# Reading mutations in a nanobody against an FHA domain protein

The target is an FHA domain-containing protein from Nocardioides, possibly just one domain of it: RRAAPGRPTVQPEAVATAGRWRVAFDTGEEFVVEGLALVGRRPEPRGDEPVRHVVPLRSSDMSVSKTHAQFQVVPDGALVVMDRGSTNGSVLVRQGVSRPLTAGRPATLVDGDTVRFGDRTMTVSRESEEQS

The starting nanobody is: QVQLQESGGGLVQAGGSLRLSCAASGNISSLAFMGWYRQAPGKEREFVAGILSRGTFYADSVKGRFTISRDNAKNTVYLQMNSLKPEDTAVYYCAAEPRGTIEEYWGQGTQVTVSS

The predicted pose of the binder on its target:
């Protein structure tokens, strides 16, 4: 595959203080979030959305919607998730407490959170210094 | 522990503008998210716009027409609503979430009515 043009060739150490978030799915997929990510059975960017990650999640019971949710790191380094109006909803699990997400409402994630998208799960971890 | 007070609602003709304000008071140092939701009669409450860690977020139905901003010195979030349509008619609620918790704080709402 062709490399994306225009990528910086130098990664200064000062950039490493921007919130780096790693996500890991129960399917075994894992990556560092570098921008807007879409997750679903067959996620499709709309219009001119600057999508950096497209994450297909196979579901044996059809409980994952086509474009189920999005997540991204915002400029202050926080990881944010938003359900895109999925049929079966998304659930944030923090320290053993579950909270259904409201469609269209962003929610802040913290290190160790789990988010359920239908029958699939994503766990998040912070790799860089904390931001206030 | 956190009190939210909305203002700026009212009656406006289609195509007009309104600016909503939400002032936060109390134990506000931990707030990470502030934003706006709306609820029309007989409908579920829906997200409109929010600010989180200097990032801004908008529902598709308002992108390009509404702008959210924050004045940190006044602990106030503003929603500038331009090109208003009758379907924007709703009670608009301010909401806030502290960092690292699942607590939610809500204002009492302000009515926006857009007439044709």
């Amino acid at each position: 595959r062709r490399a994306a043009p225009g990528r910086p060739t130098v990664q200064p150490e000062a950039v490493a203080t921007a919130g780096r978030w790693r996500v890991a799915f129960d399917t075994g997929e894992e990556f560092v979030v570098e921008g807007l990510a879409l997750v679903g059975r067959r996620p499709e960017p709309r219009g001119d959305e600057p999508v950096r990650h497209v994450v297909p999640l196979r579901s044996s019971d059809m409980s994952v919607s086509k474009t189920h949710a999005q997540f991204q790191v915002v400029p202050d380094g926080a990881l944010v998730v938003m359900d895109r109006g999925s049929t079966n909803g998304s659930v944030l699990v923090r320290q053993g407490v579950s909270r259904p997400l409201t469609a269209g409402r962003p929610a802040t994630l913290v290190d160790g959170d789990t988010v359920r998208f239908g029958d699939r799960t994503m766990t998040v971890s912070r790799e860089s210094e904390e931001q206030s | 522990q956190v009190q939210l007070q909305e203002s700026g609602g009212g009656l406006v003709q289609a195509g007009g503008s309104l600016r909503l304000s939400c002032a936060a008071s109390g134990n506000i140092s931990s707030l990470a998210f502030m934003g706006w939701y709306r609820q029309a009669p007989g409908k579920e409450r829906e997200f409109v716009a929010g600010i989180l860690s200097r990032g801004t977020f908008y529902a598709d139905s308002v992108k390009g027409r509404f702008t959210i901003s924050r004045d940190n010195a006044k602990n106030t979030v503003y929603l500038q609503m331009n090109s208003l349509k009758p379907e924007d008619t709703a009670v608009y609620y301010c909401a806030a979430e502290p960092r690292g918790t699942i607590e939610e704080y809500w204002g009492q709402g302000t009515q926006v009515t857009v007439s044709s």

The site combines strands and loops of the target, with nonpolar residues such as V74, V80 and P106, the acidic D76, and the arginines R94, R99 and R105. The nanobody meets it with all three CDR loops and two framework residues, Y37 and F47.

All structures here are models, so every effect on binding is a prediction and none is a measurement. Numbering is sequential along each chain and follows no antibody scheme. Mutations are always in the nanobody, and each variant is compared with the template, the best design up to that point.

## 1. L52F

What happens when L52 in CDR2 becomes phenylalanine?

The variant scores below the template. Leucine rests against the target's V80, whereas the phenylalanine variant has no reliable binding pose. A rigid aromatic ring may be too bulky for this space.

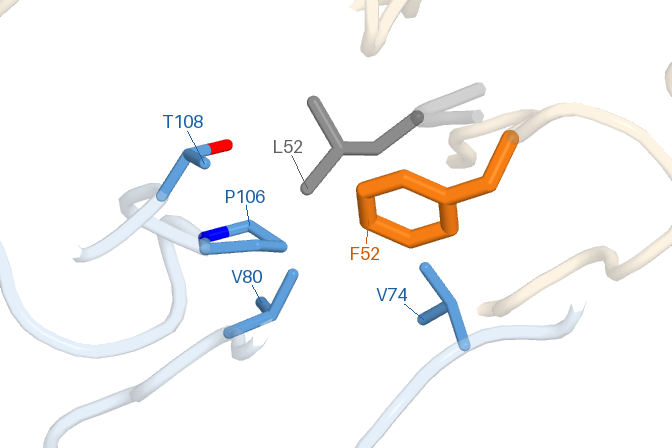
L52F is shown near target V74, V80, P106 and T108, with the old side chain gray, the new one orange and target residues blue. Each close-up shows one of several predicted models, with close polar atoms joined by dashes; a bond that most other predictions lack is treated as absent in the text.

## 2. T101D

How does an aspartate fare in place of T101 in CDR3?

T101D is predicted to be deleterious. The threonine hydrogen-bonds to target R94 through its backbone. An acid near an arginine might seem attractive, but the variant cannot be placed with confidence and gives no evidence of a salt bridge.

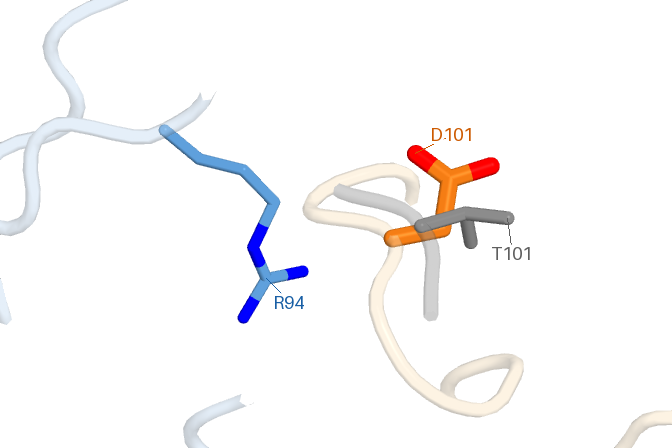
T101D is overlaid on the template's pose beside target R94.

## 3. L52V, F57L and I102T

What comes of shrinking two CDR2 side chains and one in CDR3?

The combination is inferior by the score. In the template, L52 touches target V80, F57 lies against target V74 and P106, and I102 meets target R99 through packing and a backbone hydrogen bond. The variant's pose is uncertain. Losing nonpolar surface could be responsible, but no single mutation can be blamed.

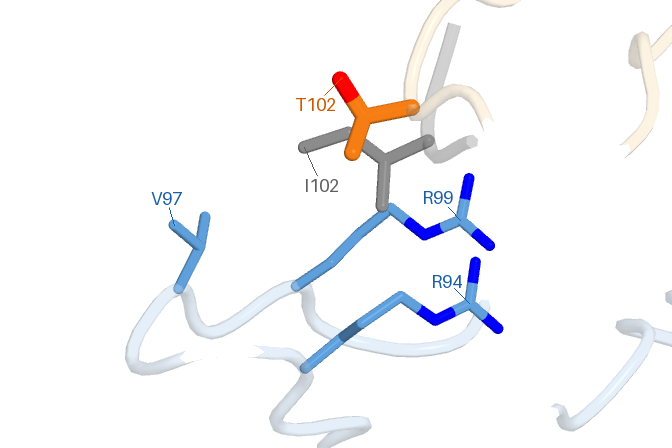
I102T is overlaid on the template's pose near target R94, V97 and R99.

## 4. R54I

What is the effect of exchanging R54 in CDR2 for isoleucine?

This variant scores below the template. The arginine only grazes target P75, yet its replacement leaves no dependable pose. So faint a contact does not explain the result.

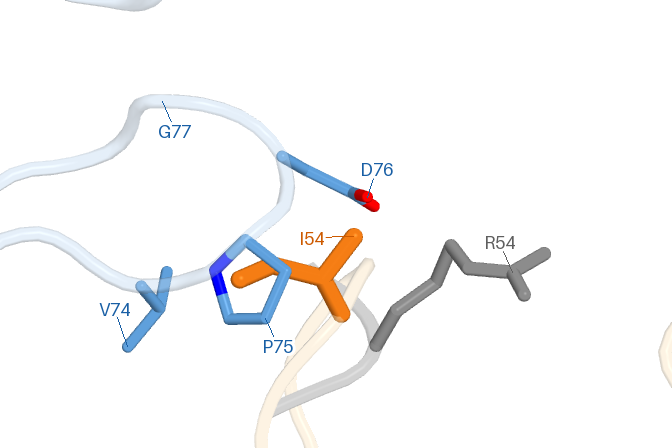
R54I is overlaid on the template's pose near target V74, P75, D76 and G77.

## 5. F57N

How does the design respond to asparagine at position 57 of CDR2?

The mutation is predicted to be deleterious. Phenylalanine covers target V74 and P106, and with asparagine the model finds no convincing placement. A small polar amide is probably a poor substitute for a broad ring against these nonpolar residues.

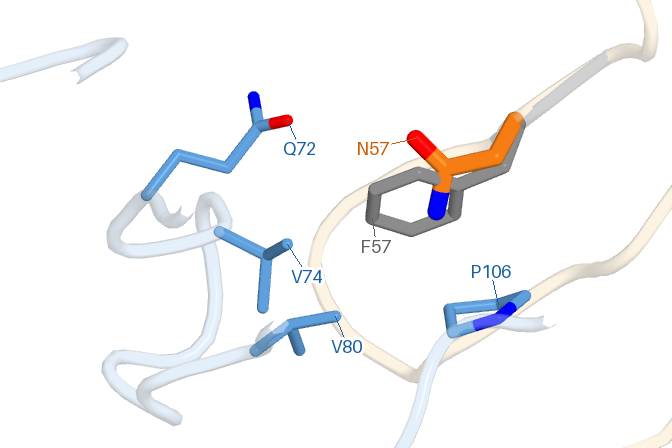
F57N is overlaid on the template's pose near target Q72, V74, V80 and P106.

## 6. G100T

What follows when G100 in CDR3 becomes threonine?

By the score, G100T is inferior. The glycine lightly brushes target R94 and V110, and the variant has no well-defined pose. Threonine may disturb the loop's preferred shape, though the contacts do not establish a cause.

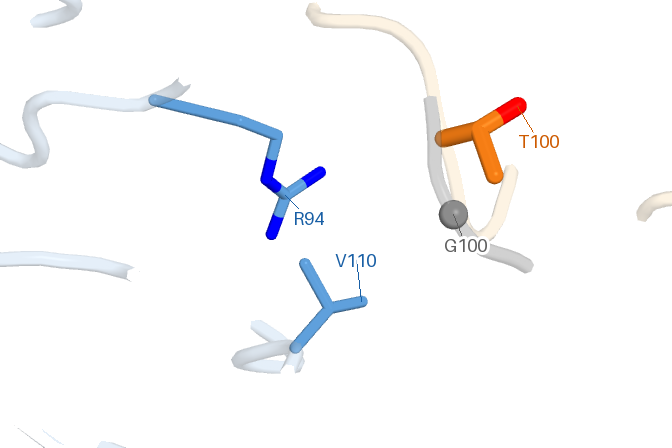
G100T is shown near target R94 and V110.

## 7. F57L

How does leucine compare with phenylalanine at position 57?

F57L scores below the template. The ring's packing against target V74 and P106 gives way to an uncertain pose. Since leucine is also hydrophobic, the position seems to need something more, perhaps the size or flat face of a ring.

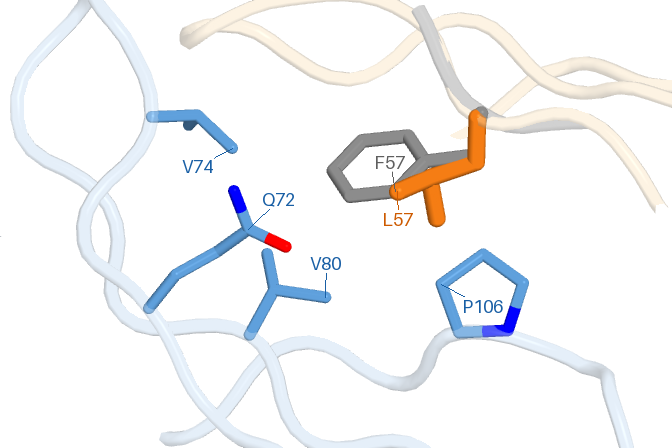
F57L is overlaid on the template's pose near target Q72, V74, V80 and P106.

## 8. F57Y

What does tyrosine do at that same position?

F57Y scores far above the template and takes its place. The pose shifts, and the ring keeps target P106 while trading V74 for M82. Three more packing contacts appear: nanobody Y37 with target T102, L52 with target A107, and I102 with target L92. Nanobody E104 loses its salt bridge to target R99.

Tyrosine preserves the flat face that suits a proline, and its hydroxyl may favor the new seating. No hydrogen bond from that group is evident, so the benefit may lie in the rearrangement as a whole.

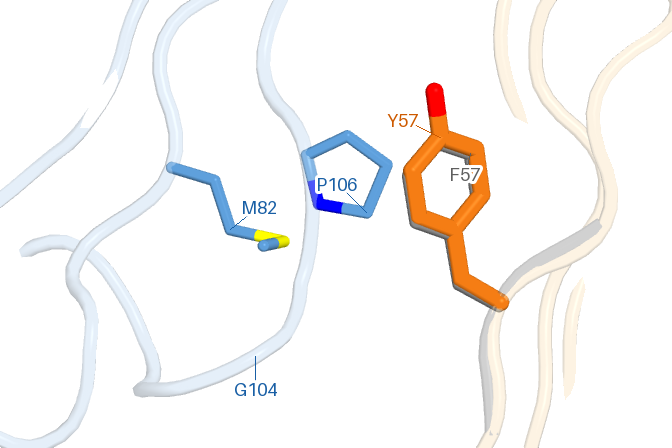
F57Y is shown near target M82, G104 and P106, with the earlier nanobody overlaid on the variant's pose.

## 9. E97D

What happens when E97 in CDR3 is shortened to aspartate?

The mutation is predicted to be strongly deleterious. Glutamate forms salt bridges with target R99 and R105, while the variant lacks a trustworthy pose. The charge is unchanged, which suggests that, with these neighbors, the shorter acid is poorly positioned for the arginines.

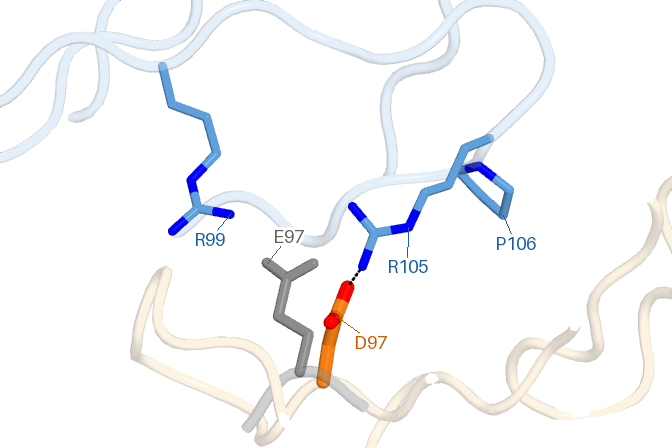
E97D is shown near target R99, R105 and P106.

## 10. Y105D

How does aspartate fare in place of the nanobody's Y105, at the end of CDR3?

It is inferior by the score. Neither residue makes a lasting contact with the target, but the pose moves and nanobody L52 loses target A107. The effect is presumably indirect, perhaps through the way the tyrosine supports CDR3.

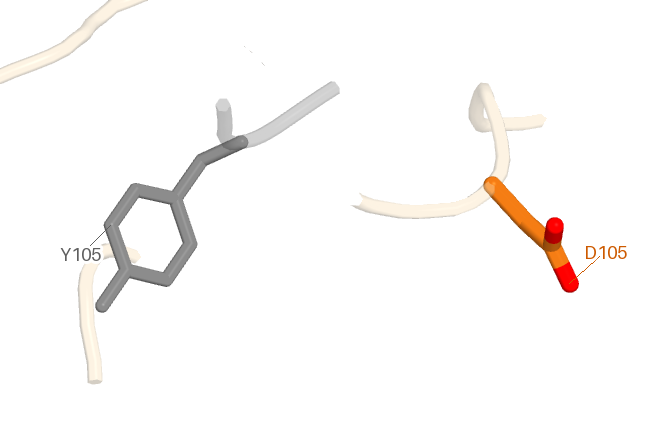
Y105D is shown with the earlier nanobody overlaid on the variant's pose and no target residue close enough to draw.

## 11. L52Y

What is the effect of tyrosine at position 52 of CDR2?

L52Y scores far below the template. Leucine now sits against target V80, P106 and A107, and the tyrosine variant has no credible placement. Together with L52F, this suggests there is too little room for a ring.

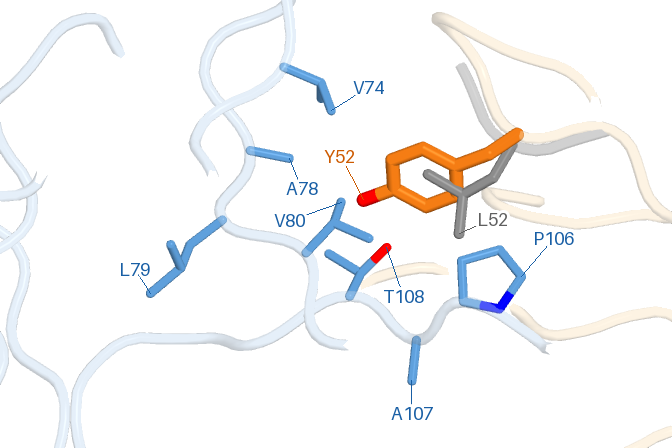
L52Y is overlaid on the template's pose near target V74, A78, L79, V80, P106, A107 and T108.

## 12. E97D, R99Y and E104T

How do these three CDR3 mutations behave together?

The combination is predicted to be beneficial and becomes the template. D97 keeps both salt bridges, to target R99 and R105. The nanobody's own R99 hardly reached target D76 and A78, whereas Y99 packs against target T108. T104 gives up the salt bridge to target R105 and only skims the two arginines.

The pose shifts too. Nanobody L31 gains target D76 and S53 gains target V74, while Y37 loses target T102 and L52 loses target A107.

E97D alone was strongly unfavorable, so its effect depends on context. The other mutations may reposition the loop so that aspartate can reach, but none of the three can be credited individually.

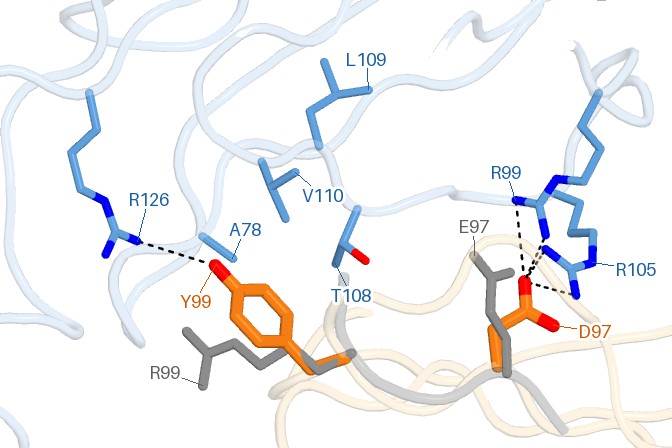
R99Y and E97D are shown near target A78, R99, R105, T108, L109, V110 and R126.

## 13. S53E

What follows when S53 in CDR2 becomes glutamate?

By the score, the variant is far inferior. Serine nestles against target V74 and hydrogen-bonds to target D76, and with glutamate the pose becomes uncertain. A longer, negatively charged side chain would probably crowd this spot and repel the aspartate.

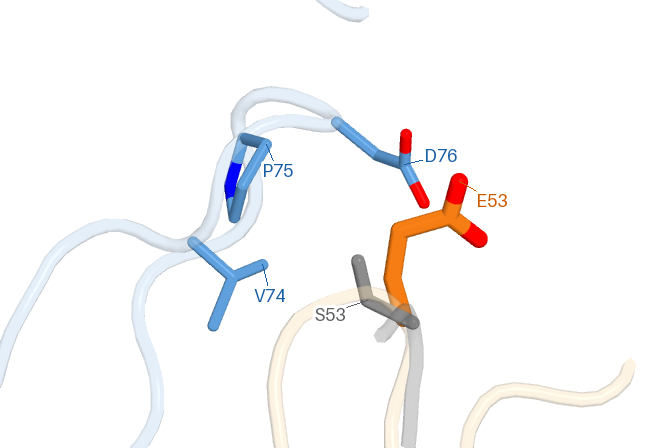
S53E is overlaid on the template's pose near target V74, P75 and D76.

## 14. L52D, Y57F and D97E

What comes of an acid at position 52 combined with restoring the starting residues at 57 and 97?

This variant scores far below the template and has no reliable pose. The mutations affect L52's packing on target V80, P106 and T108, Y57's packing on target M82 and P106, and D97's two salt bridges. Burying a charge at 52 is plausibly costly, and Y57F undoes an earlier gain, but their shares cannot be separated.

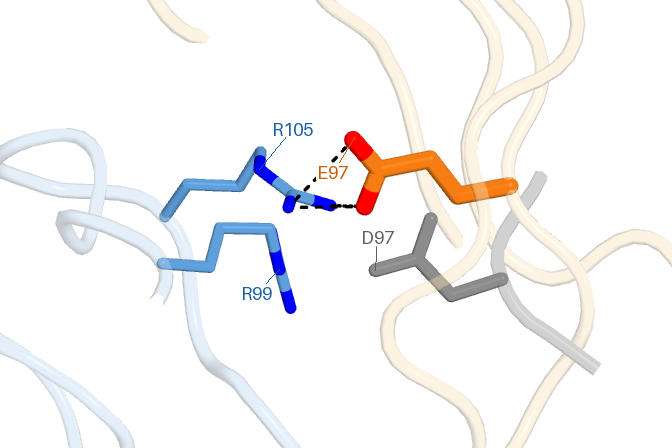
D97E is shown near target R99 and R105.

## 15. G100P

How does proline compare with glycine at position 100 of CDR3?

G100P is predicted to be neutral, and the template keeps its glycine. Both residues make a backbone hydrogen bond to target R94. The loop apparently adopts a shape that proline can accommodate, so glycine's flexibility does not seem essential here.

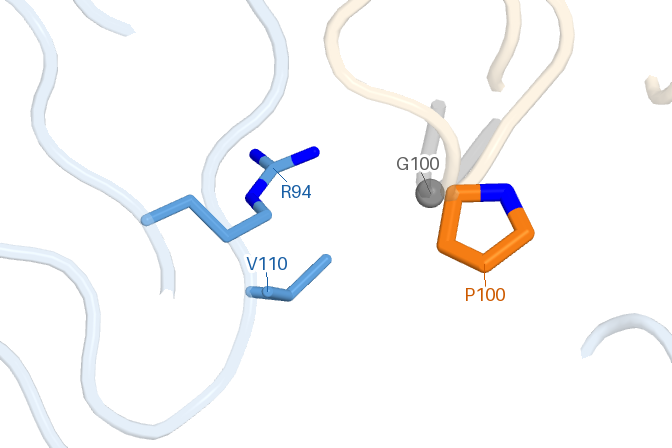
G100P is shown near target R94 and V110.

## 16. F33L, D97G and T104S

What happens with smaller residues at one CDR1 position and two in CDR3?

The set is predicted to be strongly deleterious. F33 lies against target R105 and P106, D97 pairs with target R99 and R105, and T104 lightly touches those arginines. The variant cannot be placed confidently. Removing both a ring and a charge around target R105 is a likely cause, although no mutation is isolated.

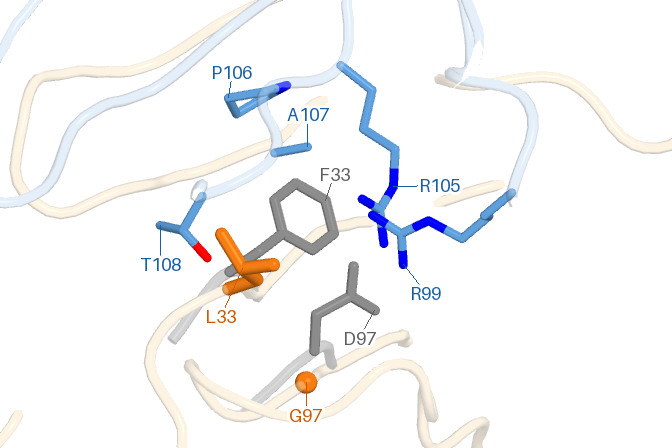
F33L and D97G are overlaid on the template's pose near target R99, R105, P106, A107 and T108.

## 17. L52V

What does valine do at position 52 when introduced alone?

L52V is superior by the score and is carried forward as the template. Valine retains target V80 and P106 but lets go of T108. Elsewhere, nanobody L31 gains packing on target A78, R54 packs on target P75, and T104 hydrogen-bonds to target R105.

A compact nonpolar side chain may let the surrounding loops settle closer, consistent with the poor results for rings here. Variant 3 also contained L52V, but on an earlier template and alongside F57L, which was unfavorable by itself.

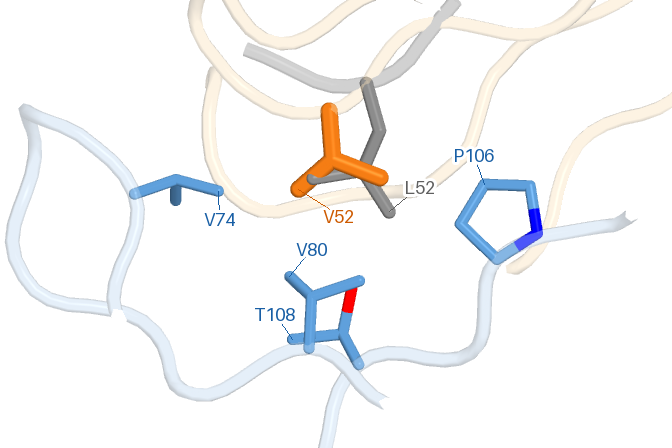
L52V is shown near target V74, V80, P106 and T108.

## 18. T101R

How does arginine fare in place of T101 in CDR3?

T101R scores below the template. The backbone hydrogen bond to target R94 survives, and nanobody I102 gains packing on target S98. In CDR1, however, S30 loses its hydrogen bond to target D76, and L31 loses target D76 and A78. Those distant losses may outweigh the local gain.

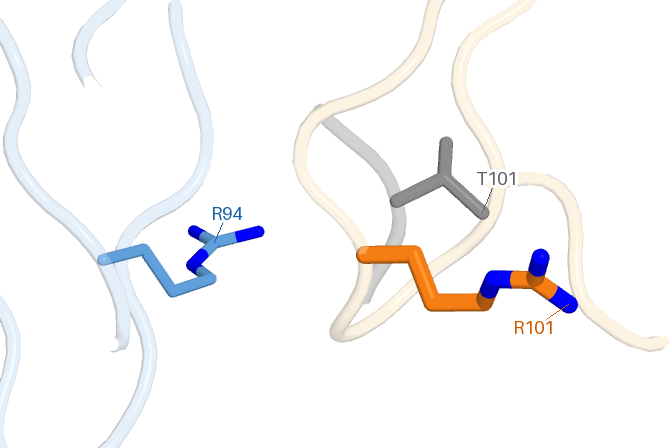
T101R is shown beside target R94.

## The final design

The best design overall is variant 17: QVQLQESGGGLVQAGGSLRLSCAASGNISSLAFMGWYRQAPGKEREFVAGIVSRGTYYADSVKGRFTISRDNAKNTVYLQMNSLKPEDTAVYYCAADPYGTIETYWGQGTQVTVSS

It carries L52V, F57Y, E97D, R99Y and E104T, scores far above the starting nanobody, and has a confidently modeled interface.

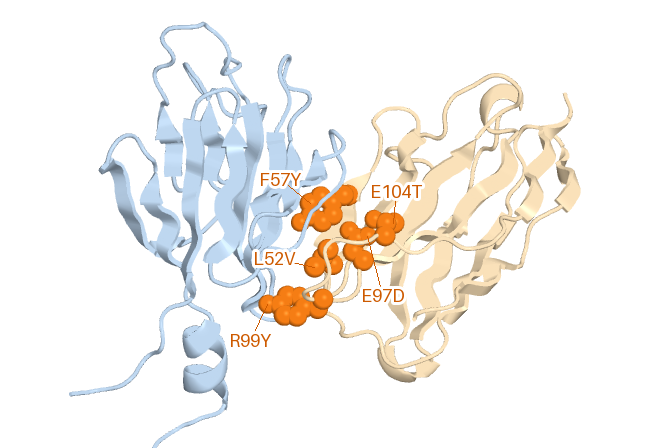
The final complex is shown with the target pale blue, the nanobody pale orange and the side chains that differ from the start as orange spheres.

## What this target wants from a binder

The predictions favor shape-matched packing around target P106. Tyrosine is preferred at nanobody position 57, where it also reaches target M82, and a compact valine at 52, against target V80. Nanobody F33 and F47 add aromatic packing around target R105.

Target R99 and R105 call for a well-placed acid at nanobody position 97. Aspartate is favored in the company of T104 and of Y99, which packs on target T108 and V110. Nanobody Y37 and T104 supply hydrogen bonds to target R105. Nearby, nanobody T101 and I102 make backbone hydrogen bonds to target R94 and R99, respectively, and I102 adds packing on target V97 and R99.

Target D76 is met by small hydrogen-bonding side chains, the nanobody's S30 and S53, with L31 and R54 packing along the same stretch.

In the nanobody, the predictions argue against rings at 52, leucine or asparagine at 57, glutamate at 53, and either aspartate or arginine at 101. They also favor leaving R54 and Y105 in place and avoiding threonine at 100, even though these positions had little or no contact with the target when those mutations were tried.